Client: Which surface does this antibody Fv cover on its target, a MazF family transcriptional regulator from Kocuria sp. WN036?

The target sequence is: MGGLRLPAEFVRGAVFLADLGGGKRPWIVVSNNHRNRSLDNVAAVKVTTTAKYTSLATVVTLPEGECISGYVRCDSLTMIYKDEFDRHLGGLGRQTMAEVAEGLKAALSLS

The starting Fv is: VH: EVQLQESGPSLVKPSQTLSLTCSVTGDSITDDSWSWIRKFPGNKLEYMGYILFDGFTSYHPSLKSRISITRDTSKNQYYLQLNSVTTEDTATYYCASNGDDVWGAGTTVTVSS VL: DIVLTQSPATLSVTPGDSVSLSCRASQSVYNFLHWYQQKSHESPRLLIKYAKYLESGIPSRFSGSGSGTDFTLSINSVETEDFGMYFCQQTFGFPPTFGGGTKLEIK

Consultant: It covers the target's loop from P7 to V11, strand residues A14 to L17 and R87 to G91, and the loop from E64 to S69. Numbering is sequential along each chain. All structures and binding changes here are computed, with nothing measured.

Client: What about light-chain Y50P with F94V? Y50 lies against target P7, A8 and H88, hydrogen-bonding to H88, while F94 touches E66 and C67.

Consultant: Predicted binding is far weaker, and no reliable pose emerges. Losing aromatic cover on separate patches may be responsible, though proline could also distort its loop.

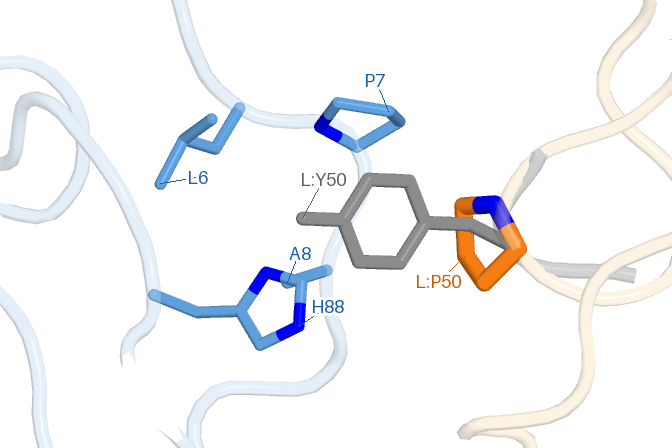
Light-chain Y50P, overlaid on the earlier pose near target P7, A8 and H88, with the old side chain gray, the new orange and the target blue. Throughout, dashed lines are the polar contacts of just the one model drawn; the text follows the consensus of the predictions, so the two can differ.

Client: And heavy-chain N98L, where the asparagine has no stable target contact?

Consultant: That gives a predicted gain and becomes the baseline. Leucine grazes target R87 and L89, although heavy-chain D32 stops packing against R87. A nonpolar side chain probably suits L89 and the arginine's hydrocarbon stem.

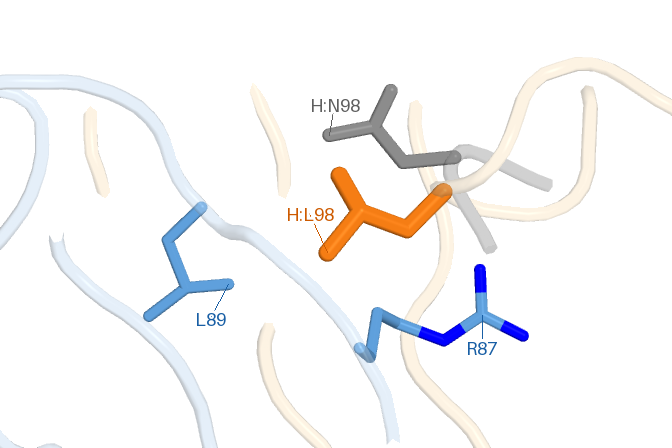
Heavy-chain N98L with target R87 and L89.

Client: How does light-chain Y30M fare? The tyrosine rests on target E9 and V11.

Consultant: The predicted loss is large, with no dependable pose. Flexible methionine presumably cannot replace a flat ring against this loop.

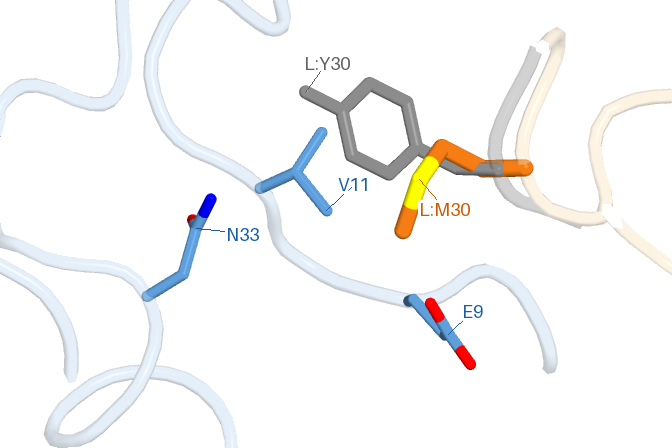
Light-chain Y30M near target E9, V11 and N33.

Client: Take heavy-chain F56I with light-chain F92G. F56 touches target T49; F92 covers V11, A14 and G91 and makes a backbone hydrogen bond with G91.

Consultant: The predicted effect is strongly negative, and the pose moves. Isoleucine still reaches T49, but glycine only skims H88, G90 and G91, without the hydrogen bond. That suggests F92G is the costlier mutation, though it isn't isolated.

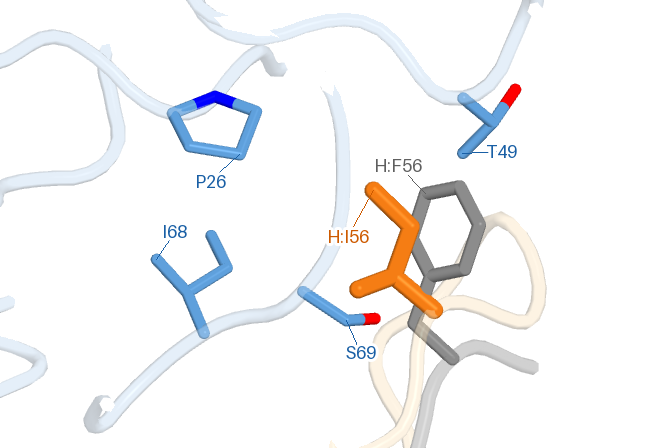
Heavy-chain F56I among target P26, T49, I68 and S69.

Client: What of heavy-chain S33I with F56M? S33 has no consistent contact, and F56 sits on target T49.

Consultant: Predicted binding is stronger, so both join the baseline. Isoleucine brushes target L17, R87 and L89, and methionine reaches S69 as well as T49, while heavy-chain L52 loses L89. Extra nonpolar contact may help, but neither mutation can take sole credit.

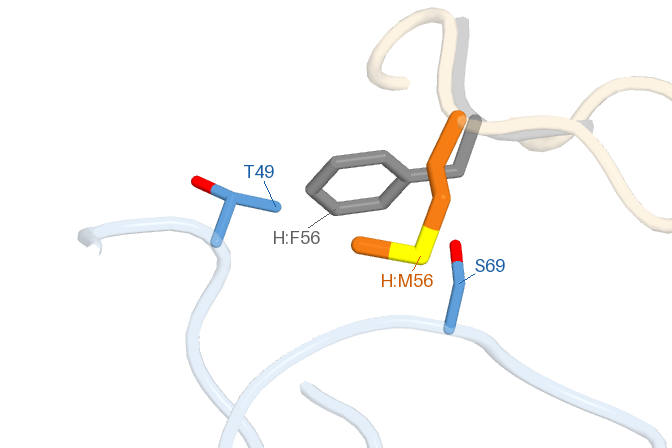
Heavy-chain F56M beside target T49 and S69.

Client: Consider light-chain Y50V with F92Q. Y50 covers target P7 and A8; F92 meets V11, A14 and G91.

Consultant: A large predicted loss follows, and the pose is uncertain. Valine is short and glutamine polar, so probably neither replaces a ring over these small nonpolar residues.

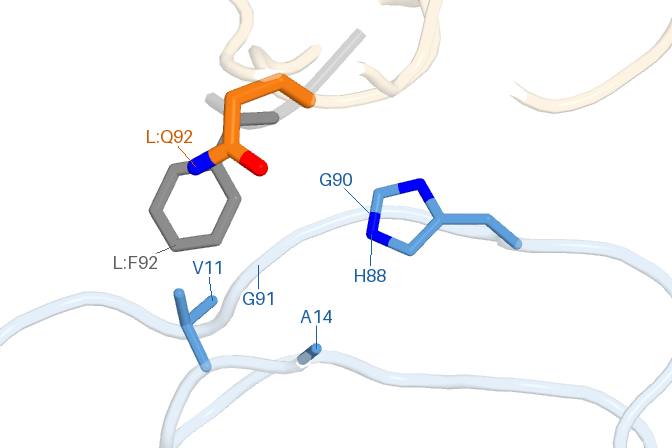
Light-chain F92Q near target V11, A14 and G91.

Client: Heavy-chain L52 now has no steady target contact. What does L52S do?

Consultant: Predicted binding becomes much weaker. Serine has no steady contact either, so the contacts offer no explanation. Leucine may support the loop carrying heavy-chain F53 and M56.

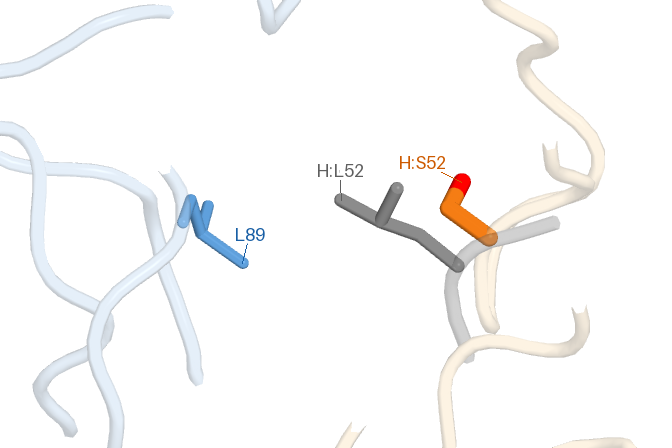
Heavy-chain L52S near target L89.

Client: How about heavy-chain S58N with light-chain Y30D? S58 hydrogen-bonds to the backbone of target C67, and Y30 lies on E9 and V11.

Consultant: The predicted effect is sharply negative, with no trustworthy pose. Aspartate removes the ring and brings a negative charge near E9, a plausible cause, but S58N may contribute.

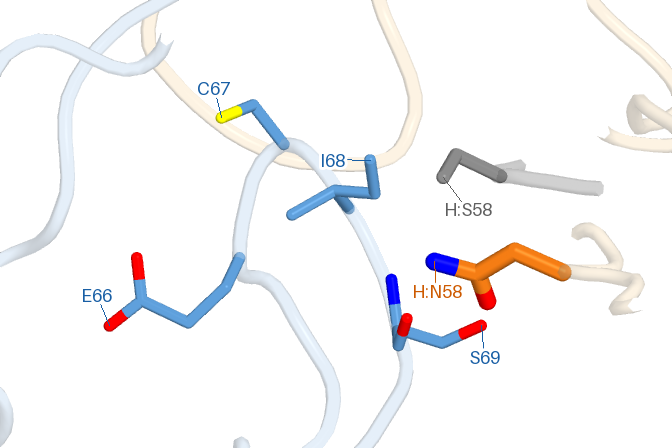
Heavy-chain S58N by target E66, C67, I68 and S69.

Client: And heavy-chain F53K with S58F? F53 packs against target L17 and K24, while S58 bonds to the C67 backbone.

Consultant: Predicted binding is far weaker, without a settled pose. Lysine might be repelled by K24, and phenylalanine's side chain cannot donate a hydrogen bond. Either could matter.

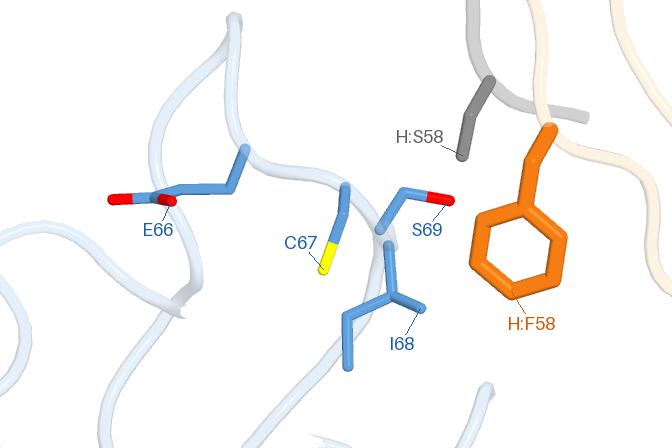
Heavy-chain S58F by target E66, C67, I68 and S69.

Client: What happens with heavy-chain S58W and L98W? S58 has that C67 bond, and L98 just grazes target R87.

Consultant: The predicted effect is positive, and this variant becomes the baseline. W58 hydrogen-bonds to the target's E66 backbone and packs against C67; W98 bonds to the H88 backbone and packs against H88. Light-chain F32 loses F16, and F94 loses E66. Tryptophan's broad ring and hydrogen-bond donor seem to suit exposed backbone, though the mutations' separate shares are unknown.

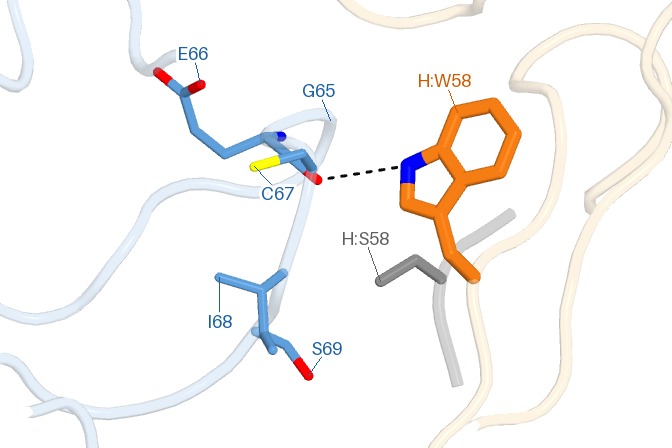
Heavy-chain S58W along the target loop from G65 to S69.

Client: What about light-chain F32Y with T91S? F32 touches target A8 and H88; T91 skims H88, L89 and G90.

Consultant: Predicted binding is essentially unchanged, so the baseline stays. Tyrosine keeps those contacts and adds packing and a hydrogen bond to E9's backbone, while serine skims as threonine did. The new bond may merely replace one to water.

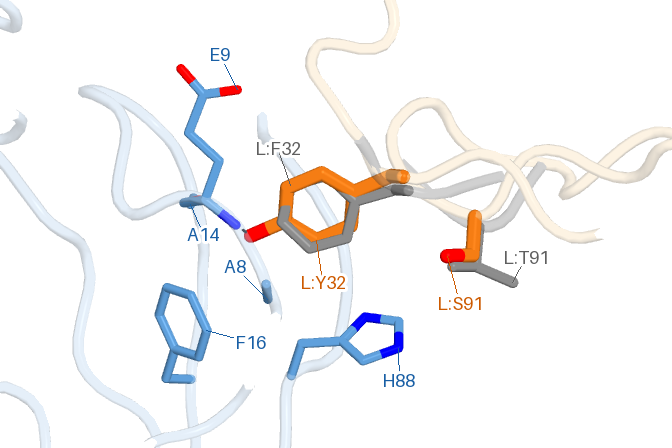
Light-chain F32Y and T91S near target A8, E9 and H88.

Client: Suppose heavy-chain W98L accompanies light-chain F92G. W98 packs and bonds at target H88, and F92 covers V11, A14 and G91.

Consultant: That brings a large predicted loss and no reliable pose. Leucine served at position 98 in earlier baselines, so removing F92's ring is the likelier cause, perhaps compounded by losing the H88 bond.

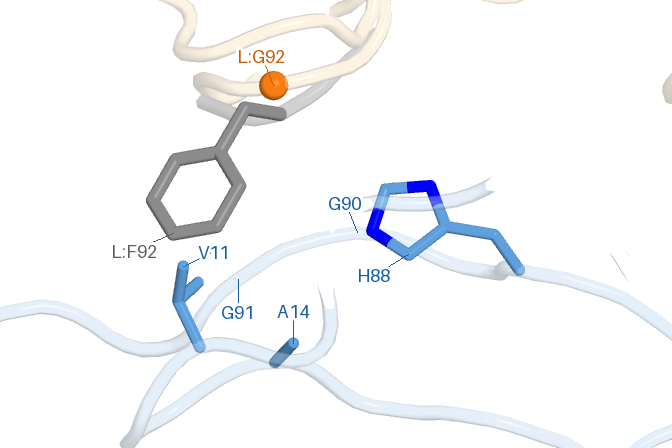
Light-chain F92G near target V11, A14 and G91.

Client: And light-chain N31L with Y50K? N31 hydrogen-bonds to the backbone of target P7 and E9 and touches A8 and E9; Y50 covers P7 and A8.

Consultant: The predicted effect is heavily negative, and the pose is unresolved. Leucine lacks asparagine's hydrogen-bonding amide and lysine lacks the ring, so both probably fit this loop poorly.

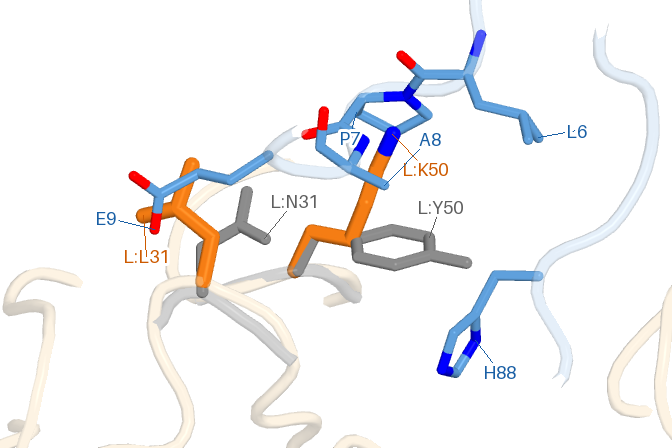
Light-chain Y50K and N31L, overlaid on the earlier pose near target P7, A8 and E9.

Client: What does light-chain F32Y do alone, starting from phenylalanine against target A8 and H88?

Consultant: There is no appreciable predicted change, and it isn't kept. Tyrosine retains both contacts and again bonds to E9's backbone, apparently without net benefit. This implies T91S is roughly neutral too.

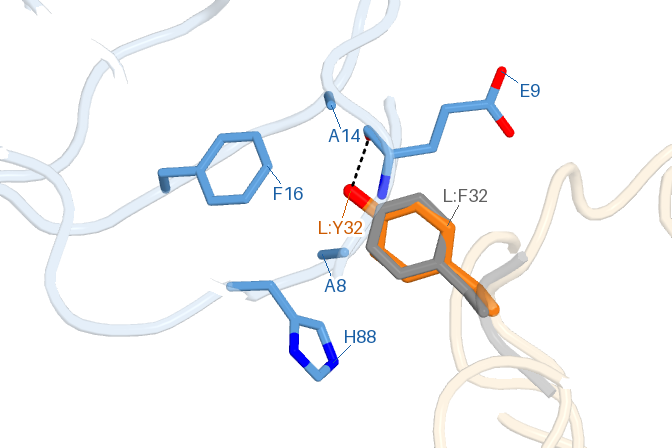
Light-chain F32Y near target A8, E9 and H88.

Client: Take heavy-chain G99L with light-chain F92V. G99 brushes target R87, and F92 packs against V11, A14 and G91, bonding to G91's backbone.

Consultant: Predicted binding is much weaker. Valine keeps the backbone bond but loses the packing, and L99 finds no stable contact, although heavy-chain W98 gains a backbone bond to R87. The G91 bond seems insufficient without the ring, but replacing glycine could also strain the heavy-chain loop.

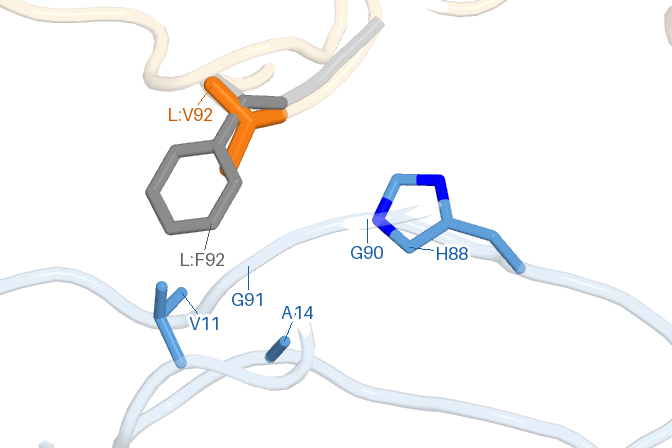
Light-chain F92V near target V11, A14 and G91.

Client: How about light-chain Y50N with T91S? Y50 lies over target P7 and A8, and T91 lightly meets H88, L89 and G90.

Consultant: The predicted loss is large. Asparagine only grazes P7, while serine keeps the light contacts. Since T91S looks neutral, the missing tyrosine ring is probably responsible.

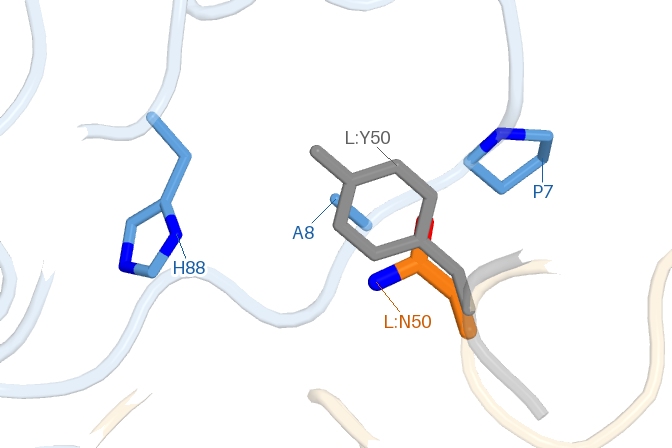
Light-chain Y50N near target P7, A8 and H88.

Client: And light-chain F32A with T91N? F32 rests against target A8 and H88, with T91 skimming H88, L89 and G90.

Consultant: The predicted effect is about neutral, leaving the baseline in place. Alanine only brushes H88, asparagine skims the same residues as threonine, and light-chain Y30 loses its E9 contact. Apparently this ring contributes little, unless T91N compensates.

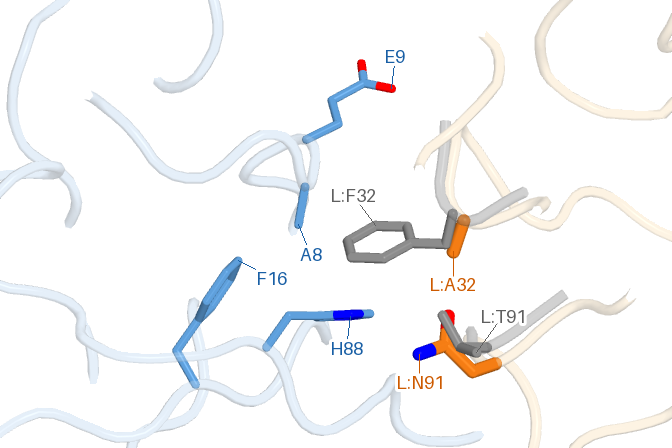
Light-chain F32A and T91N near target A8, E9, F16 and H88.

Client: Which design comes out best overall?

Consultant: The one with heavy-chain S33I, F56M, S58W and N98W, the last by way of leucine, and the original light chain. Its predicted binding is far stronger than the start's, with a confidently modelled interface.

Its sequence is: VH: EVQLQESGPSLVKPSQTLSLTCSVTGDSITDDIWSWIRKFPGNKLEYMGYILFDGMTWYHPSLKSRISITRDTSKNQYYLQLNSVTTEDTATYYCASWGDDVWGAGTTVTVSS VL: DIVLTQSPATLSVTPGDSVSLSCRASQSVYNFLHWYQQKSHESPRLLIKYAKYLESGIPSRFSGSGSGTDFTLSINSVETEDFGMYFCQQTFGFPPTFGGGTKLEIK

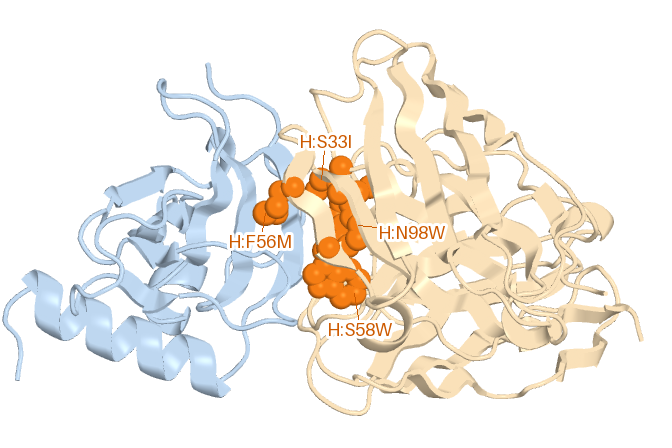
The final complex, with the target pale blue, the binder pale orange and side chains differing from the start as orange spheres.

Client: So what does this target want from a binder?

Consultant: The predictions favor aromatic rings at light-chain Y30 over target E9 and V11, Y50 over P7 and A8, and F92 over V11, A14 and G91. Every variant replacing one shows a large predicted loss, though only Y30 is changed alone. Light-chain N31's hydrogen bonds and F94's packing also look worth keeping, while positions 32 and 91 appear tolerant.

On the heavy-chain side, they favor nonpolar I33 against target L89 and M56 against I68 and S69, plus tryptophans at 58 and 98 that pack while bonding to the backbone of E66 and H88. Each is supported as part of a pair. The best design also keeps heavy-chain F53 on L17 and K24, Y50 bonded to C67's backbone, and salt bridges from D32 to R87 and K64 to E64.

They argue against shrinking heavy-chain L52 to serine, despite its lack of steady contact, and against trading the key rings for small or polar side chains. Like charges beside target E9 or K24 are probably best avoided too.